# Fitting an antibody to HypA

The binder covers a patch of cyanobacterial hydrogenase maturation factor HypA that joins the N-terminal helix to loops and strands near the C-terminus. It is an antibody Fv, with heavy (HC) and light (LC) chains each numbered sequentially. All structures and binding outcomes here are computed, not measured in a laboratory.

Target: MHELSLMEAVRDQALAAARAEGARRIAAISLRVGELSGVEVEALRFAFPVVMAGTIAAAAELRIDLEPAECHCAVCEAPFPAPDGCCDCPRCGTISRRLLRGRDLRLLALEVE

Starting design, the initial running best: VH: QVQLVQSGAEVKKPGSSVKVSCKASGGNFFFYAYSWVRQAPGQGLEWMGGIVPYLDTINYAQKFQGRVTITADESTSTAYMELSSLRSEDTAVYYCARDLDLLPSRPDGLAVWGQGTLVTVSS VL: AIRMTQSPSSVSASVGDRVTITCRASQGDPDYLAWYQQKPGRAPKLLISTADGSISGVPSRFSGGGSGRGFTLTISSLQLEDFATYYCQQSFDYPWTFGQGTKVEIK

Predicted starting complex, target first:
Amino acid sequence: MHELSLMEAVRDQALAAARAEGARRIAAISLRVGELSGVEVEALRFAFPVVMAGTIAAAAELRIDLEPAECHCAVCEAPFPAPDGCCDCPRCGTISRRLLRGRDLRLLALEVE
Amino acid sequence: QVQLVQSGAEVKKPGSSVKVSCKASGGNFFFYAYSWVRQAPGQGLEWMGGIVPYLDTINYAQKFQGRVTITADESTSTAYMELSSLRSEDTAVYYCARDLDLLPSRPDGLAVWGQGTLVTVSS
Amino acid sequence: AIRMTQSPSSVSASVGDRVTITCRASQGDPDYLAWYQQKPGRAPKLLISTADGSISGVPSRFSGGGSGRGFTLTISSLQLEDFATYYCQQSFDYPWTFGQGTKVEIK
Repeated sequence: MHELSLMEAVRDQALAAARAEGARRIAAISLRVGELSGVEVEALRFAFPVVMAGTIAAAAELRIDLEPAECHCAVCEAPFPAPDGCCDCPRCGTISRRLLRGRDLRLLALEVE
Repeated sequence: QVQLVQSGAEVKKPGSSVKVSCKASGGNFFFYAYSWVRQAPGQGLEWMGGIVPYLDTINYAQKFQGRVTITADESTSTAYMELSSLRSEDTAVYYCARDLDLLPSRPDGLAVWGQGTLVTVSS
Repeated sequence: AIRMTQSPSSVSASVGDRVTITCRASQGDPDYLAWYQQKPGRAPKLLISTADGSISGVPSRFSGGGSGRGFTLTISSLQLEDFATYYCQQSFDYPWTFGQGTKVEIK
């Protein structure tokens, strides 16, 4: 399952960041998940306690912020919303090939103690 | 914690090809973006292309289109860059580098760098 | 492709000086730039990312600024270990281009 392995990558990133700050416990992990990332949010939530068990994040809260997709129109030189990955520029009709956001998974923040 | 270890220096003749490897340690290879950047002696940095294994996407700088091939092997956690039809102008240090974020749609910054691989093209 | 032009090409400075390096994009509307430090014989080191948040291990004397097509890297009080070459990089449009570099040297 990709979401289990992906959560392990998040764990490793979070633990490295916490160690760099000298933290002894992680209270919360905030993720941003792009709507076009192909990641199933509920599968991430299911994997979280399993992956964090036995770490300084074992009691942490998982917070997920869904990120809408946006494309850039080279003709209009402006971003536009791309719901469901529809990259037709609403102003000029040009099909964009430049996705600005909405495919990424990013560790936004840690709350540490 | 994460290290990128590249293959050793190479000396090549004009017209040949070189393939440089970049092995990622510390796991999570599949979910990051990897870029290849070169630096000719005394010159600046030049982005050649990159790969995101999870998304199965590859992008090349137009200057290198047709001569460069970037691949990844998840089972060995290794990225590769192959440059063909070598010229003396391709003499450079070739770096692999990993992006800061997971699954990036565009790089936020190349946070982890390999040690570099000197490729010398001489007749 | 977007050309990134850095200025100055080099600067001679003393320890404790404030140093500002400028990077300008030829086109497009990049929101942020990444900045790198490189010492001779070493791989570049990321100083400023386009992402939110600080980068672990980077001193607070390094700051990025600017908007539109003009961006700056500022070193508020130059230290001995800061004598190096600095590069900006845009990731707004392919290919991800670097500036030509700015060498910071001891006066």

## Mutant 1

True or false: with L to S at HC position 102 and A to W at LC position 51, predicted binding weakens.

Prediction: True, so the starting design stays. HC L102 packs against target A9 and L105, while LC A51 grazes target R106. The mutant has no reliable pose. Lost hydrophobic packing or crowding by tryptophan could be responsible.

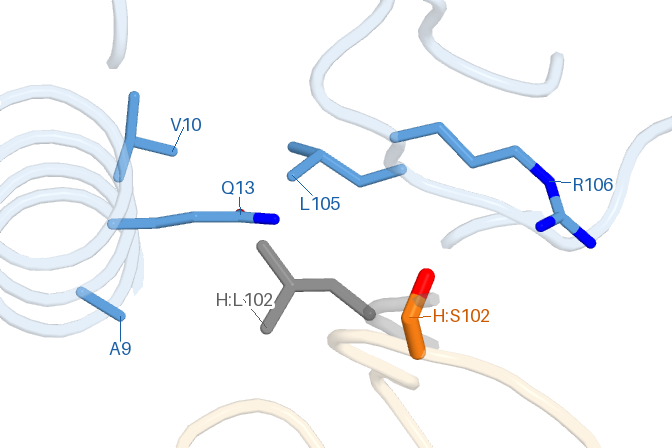
L to S at HC position 102 near target A9 and L105, with the old side chain gray, the new orange and target residues blue. These views use one predicted model apiece and draw its polar contacts as dashes; some don't hold up in repeat predictions, and the text doesn't count them.

## Mutant 2

Do four HC replacements, F to I at position 30, F to D at 31, L to R at 55 and D to N at 101, make a better binder?

Prediction: Yes, and this becomes the running best. HC I30 gives up phenylalanine's packing on target H2. HC F31 rests on target S5 and L6; its successor D31 packs on target H2 and L6 and hydrogen-bonds to H2.

HC L55 only brushes target R103, whereas arginine packs against it and bonds to its backbone despite their like charges. HC N101 trades a salt bridge with target R106 for a hydrogen bond to target D104. The added hydrogen bonds may explain the gain, but no replacement is isolated.

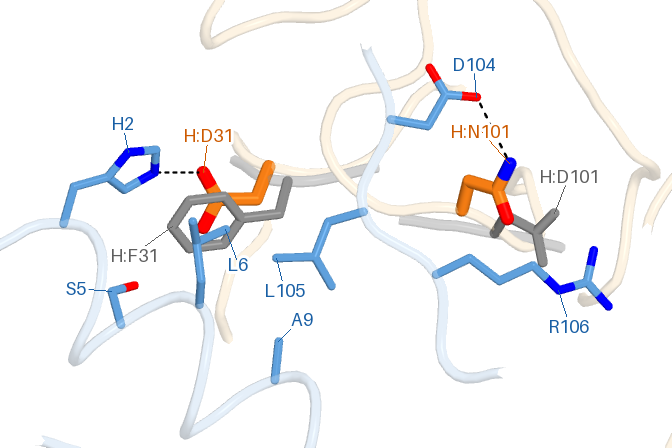
F to D at HC position 31 and D to N at 101, with target H2, L6, D104 and R106.

## Mutant 3

Could N to S at HC position 28 and I to Q at LC position 55 cost the binder some grip?

Prediction: No, the modelled grip tightens, and both carry forward. Like asparagine, HC S28 hydrogen-bonds to target S5 and packs on A9. LC position 55 makes no steady contact either way, so the contacts leave the gain unexplained.

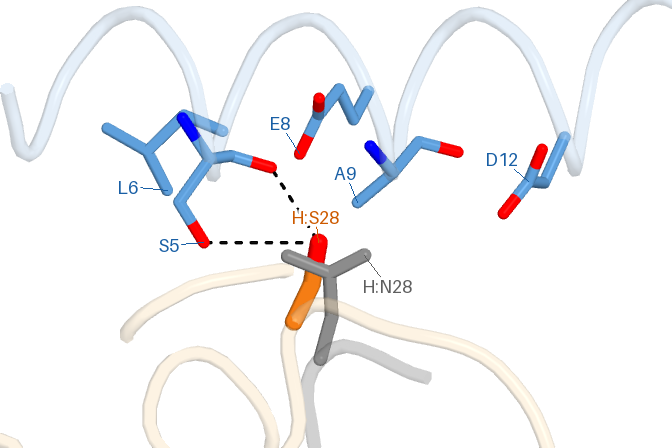
N to S at HC position 28, beside target S5 and A9.

## Mutant 4

Is the binder predicted to improve with L to G at HC position 102, plus LC replacements D to P at 31, S to P at 49 and D to S at 93?

Prediction: No, it is far worse and has no dependable pose. In the running best, HC L102 packs on target L6, A9 and L105. LC D31 and D93 form salt bridges with target R101 and R98, respectively, and LC S49 hydrogen-bonds to target R106. Removing all these side chains probably costs too much, and prolines may also strain the backbone.

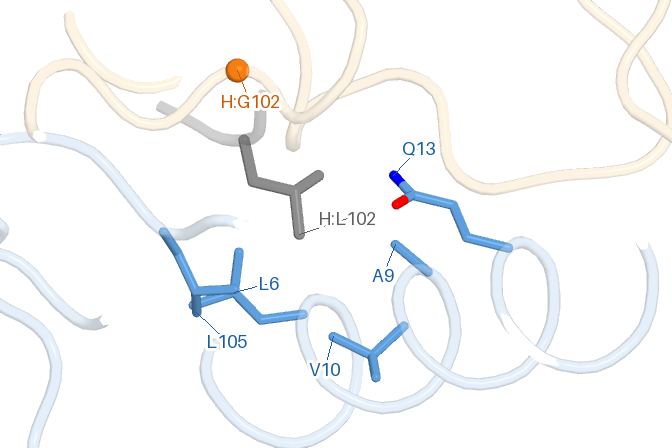
L to G at HC position 102, overlaid on the earlier pose near target L6, A9 and L105.

## Mutant 5

True or false: with Y to Q at HC position 54 and S to G at LC position 49, predicted binding falls below the running best.

Prediction: True. HC Q54 keeps tyrosine's packing and hydrogen bond with target H2, but HC D31 loses its own bond to that histidine. Glycine at LC framework position 49 lacks the hydroxyl for bonding to target R106. Either loss could matter.

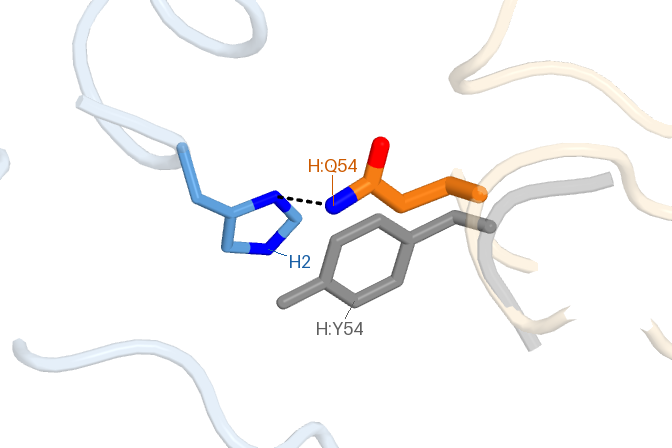
Y to Q at HC position 54, beside target H2.

## Mutant 6

Do S to D at HC position 105, R to K at HC 106, D to N at LC 31 and F to L at LC 92 improve binding?

Prediction: No, they worsen it. HC D105 gains a salt bridge with target R103, but neutral LC N31 loses one with target R101. HC K106 bonds to the backbone of target L99, giving up arginine's bond and packing with target L100. LC L92 keeps target R98 but loses the ring's contacts with H72 and L100. The losses apparently outweigh the new charge pair.

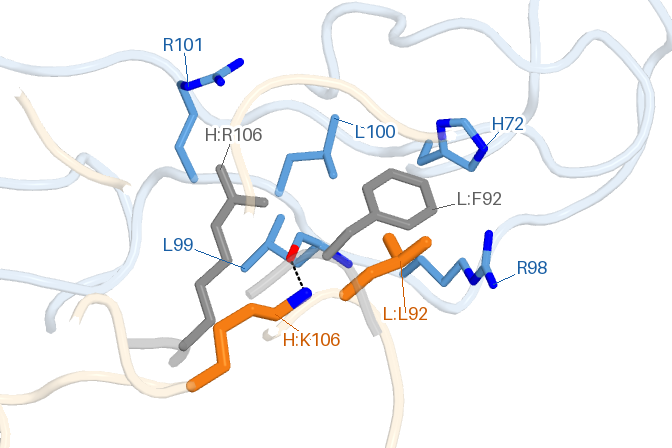
F to L at LC position 92 and R to K at HC 106, with target H72, R98, L99 and L100.

## Mutant 7

Could D to Q at HC position 31 and P to R at HC position 104 loosen the grip?

Prediction: Yes, greatly, and no trustworthy pose emerges. In the running best, HC D31 hydrogen-bonds to target H2 and S5, and HC P104 skims target D104. Longer glutamine may miss those bonds, or arginine may crowd the loop.

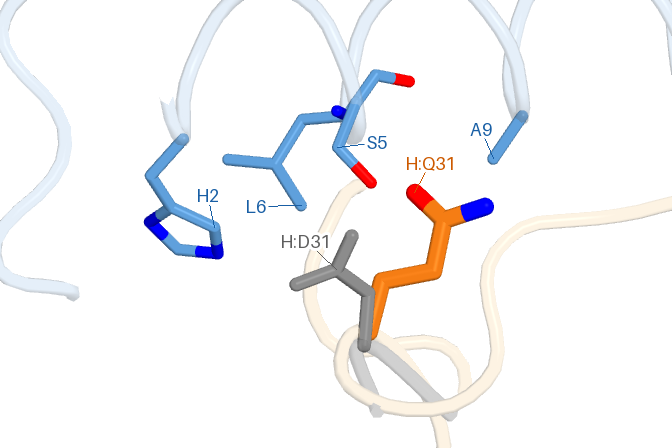
D to Q at HC position 31, overlaid on the earlier pose near target H2, S5 and L6.

## Mutant 8

Is the mutant with P to S at HC position 104 and G to S at LC position 53 predicted to be the better binder?

Prediction: Yes, and it becomes the running best. HC S104 only grazes target D104, as proline does, and LC position 53 has no steady contact before or after. Contacts offer no explanation, though both replacements could alter loop flexibility.

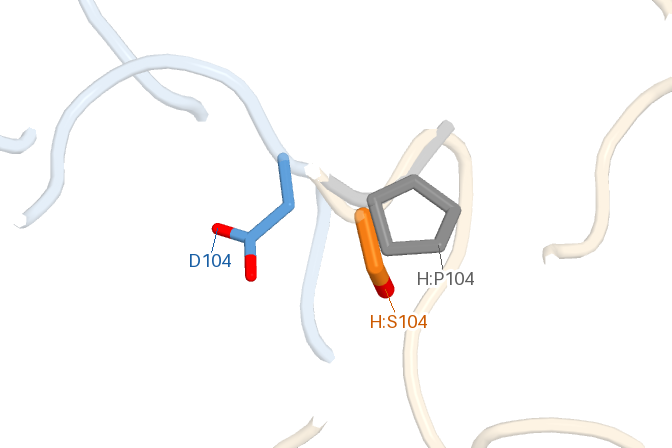
P to S at HC position 104, beside target D104.

## Mutant 9

True or false: predicted binding declines with HC replacements I to Y at position 30, I to T at 58 and S to L at 104, plus D to T at LC 52.

Prediction: True, steeply, with no reliable pose. Of the original residues, only HC S104 touches the target, lightly at D104. Added bulk or altered loop shape may matter, but the contacts cannot say.

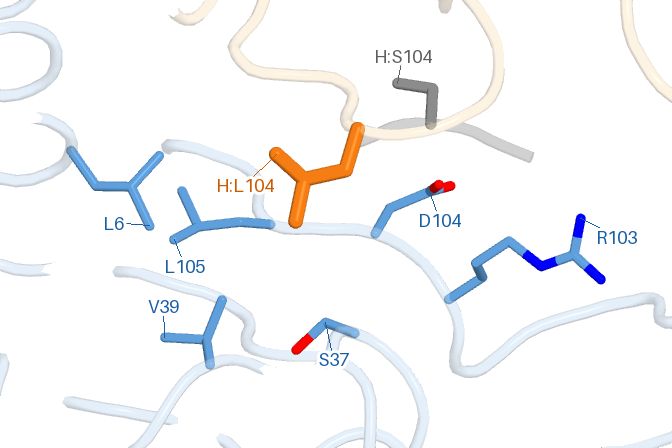
S to L at HC position 104, near target R103, D104 and L105.

## Mutant 10

Do Y to E at HC position 32 and S to T at HC position 105 make a better binder?

Prediction: No, a far worse one. HC Y32 packs on target A9 and hydrogen-bonds to Q13; glutamate does neither. HC T105 bonds to target D104, whereas serine packs on target R103. The pose shifts, and HC D31 loses its bonds to target H2 and S5, suggesting that the new bonds cannot compensate for a weaker hold on the helix.

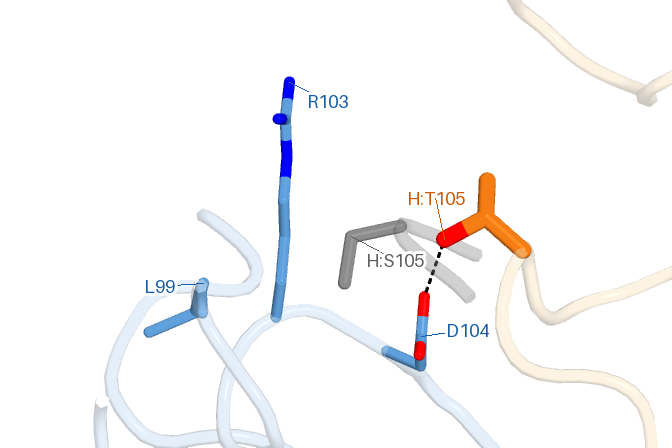
S to T at HC position 105, with target R103 and D104.

## Mutant 11

Could D to Y at HC position 31 and S to Y at LC position 91 cost some grip?

Prediction: Yes, a great deal. HC Y31 packs on target H2, S5 and L6 but lacks aspartate's hydrogen bonds. LC position 91 makes no steady contact either way, although LC Y32 gains contact with target L100. Packing seems a poor substitute for those bonds, though the LC replacement may contribute.

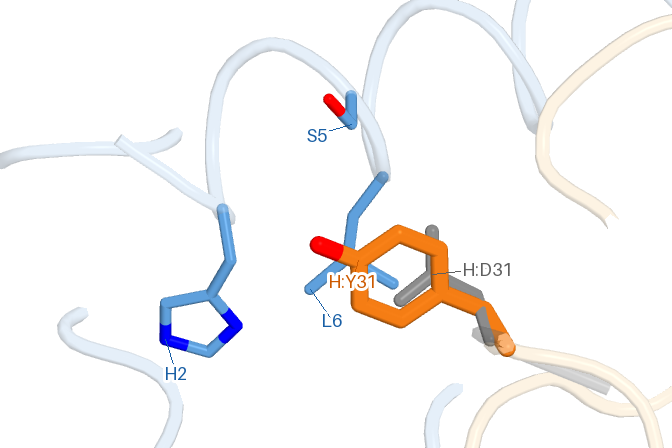
D to Y at HC position 31, with target H2, S5 and L6.

## Mutant 12

Is the mutant with S to D at HC position 28 and S to R at HC position 105 predicted to bind better?

Prediction: No, far worse, and its pose is uncertain. HC S28 sits against target S5 and A9, and HC S105 against target R103. Aspartate might be repelled by nearby target E8 and D12, and arginine by target R103.

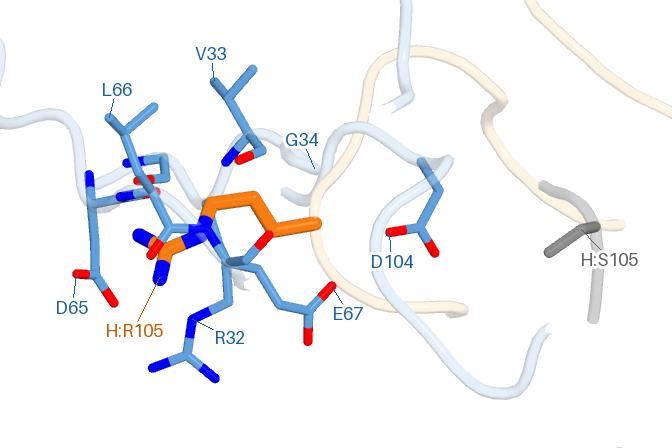
S to R at HC position 105, overlaid on the earlier pose with target R32, E67 and D104.

## Mutant 13

True or false: with S to L at HC position 28 and L to H at HC position 103, the binder is expected to bind less well.

Prediction: True, by a wide margin, and without a dependable pose. Leucine's side chain cannot reproduce the hydrogen bond from HC S28 to the backbone of target S5. Histidine, being more polar, may fit poorly where HC L103 packs on target H2 and L6.

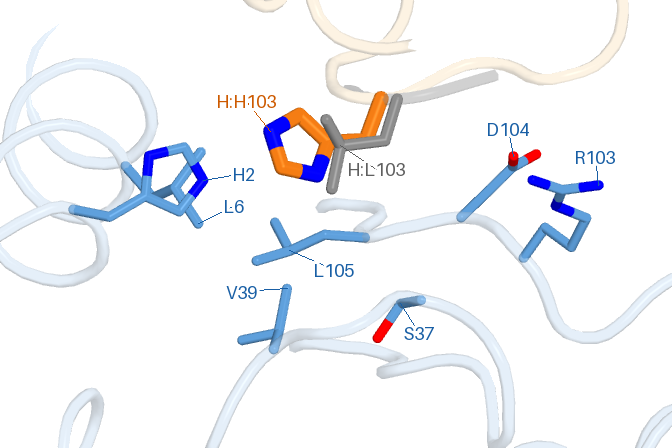
L to H at HC position 103, near target H2 and L6.

## Mutant 14

Do S to G at LC position 56 and F to S at LC position 92 improve binding?

Prediction: No, it becomes far worse. LC G56 loses serine's faint contacts with target A17, A20 and E21. LC S92 makes a backbone hydrogen bond to target R98 but gives up the ring's packing on H72 and L100. LC D93 also loses its salt bridge with target R98. These last two losses are plausible causes.

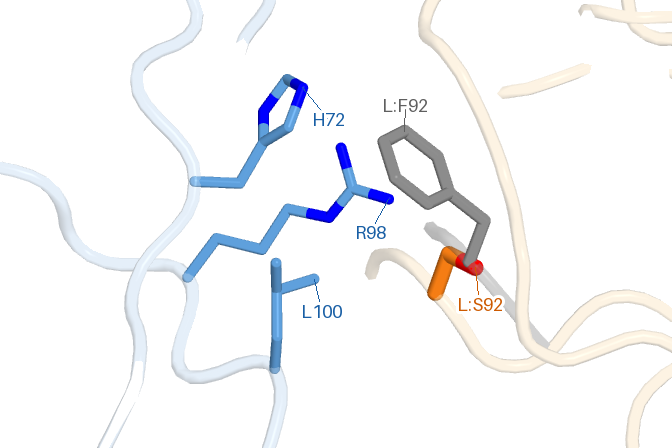
F to S at LC position 92, with target H72, R98 and L100.

## What HypA wants from a binder

The best design is mutant 8, which also carries the replacements from mutants 2 and 3. It has a confidently modelled interface and is predicted to bind far better than the start.

Final design: VH: QVQLVQSGAEVKKPGSSVKVSCKASGGSFIDYAYSWVRQAPGQGLEWMGGIVPYRDTINYAQKFQGRVTITADESTSTAYMELSSLRSEDTAVYYCARDLNLLSSRPDGLAVWGQGTLVTVSS VL: AIRMTQSPSSVSASVGDRVTITCRASQGDPDYLAWYQQKPGRAPKLLISTADSSQSGVPSRFSGGGSGRGFTLTISSLQLEDFATYYCQQSFDYPWTFGQGTKVEIK

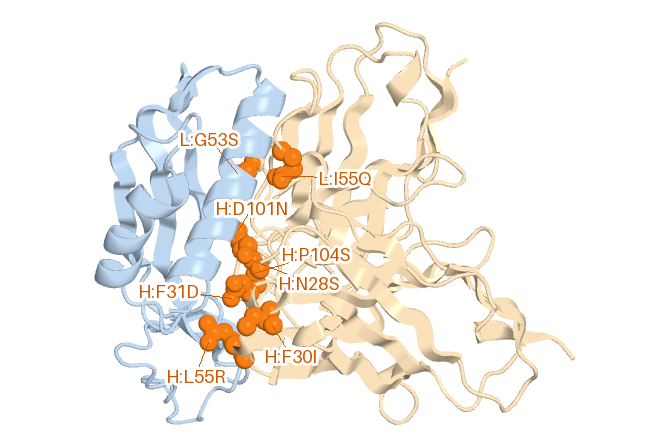
The final complex, with the target pale blue, the binder pale orange and side chains that differ from the start as orange spheres.

Because replacements always come in groups, individual preferences are inferences. Along the target's first helix, the predictions favor short hydrogen-bonding side chains at HC S28 and D31, aromatic rings at HC Y32 and Y54, and leucines at HC 102 and 103, which together cover target L6, A9 and L105.

On the target's arginine-rich C-terminal stretch, they favor acidic partners: LC D93 for target R98, LC D31 for target R101 and HC D108 for target R106. HC R55 and N101 supply hydrogen bonds, while LC F92 and HC R106 pack on target L100.

The predictions argue against shrinking HC L102 or LC F92, putting larger side chains at HC 31, 104 or 105, and gaining a polar contact at the expense of established packing and salt bridges.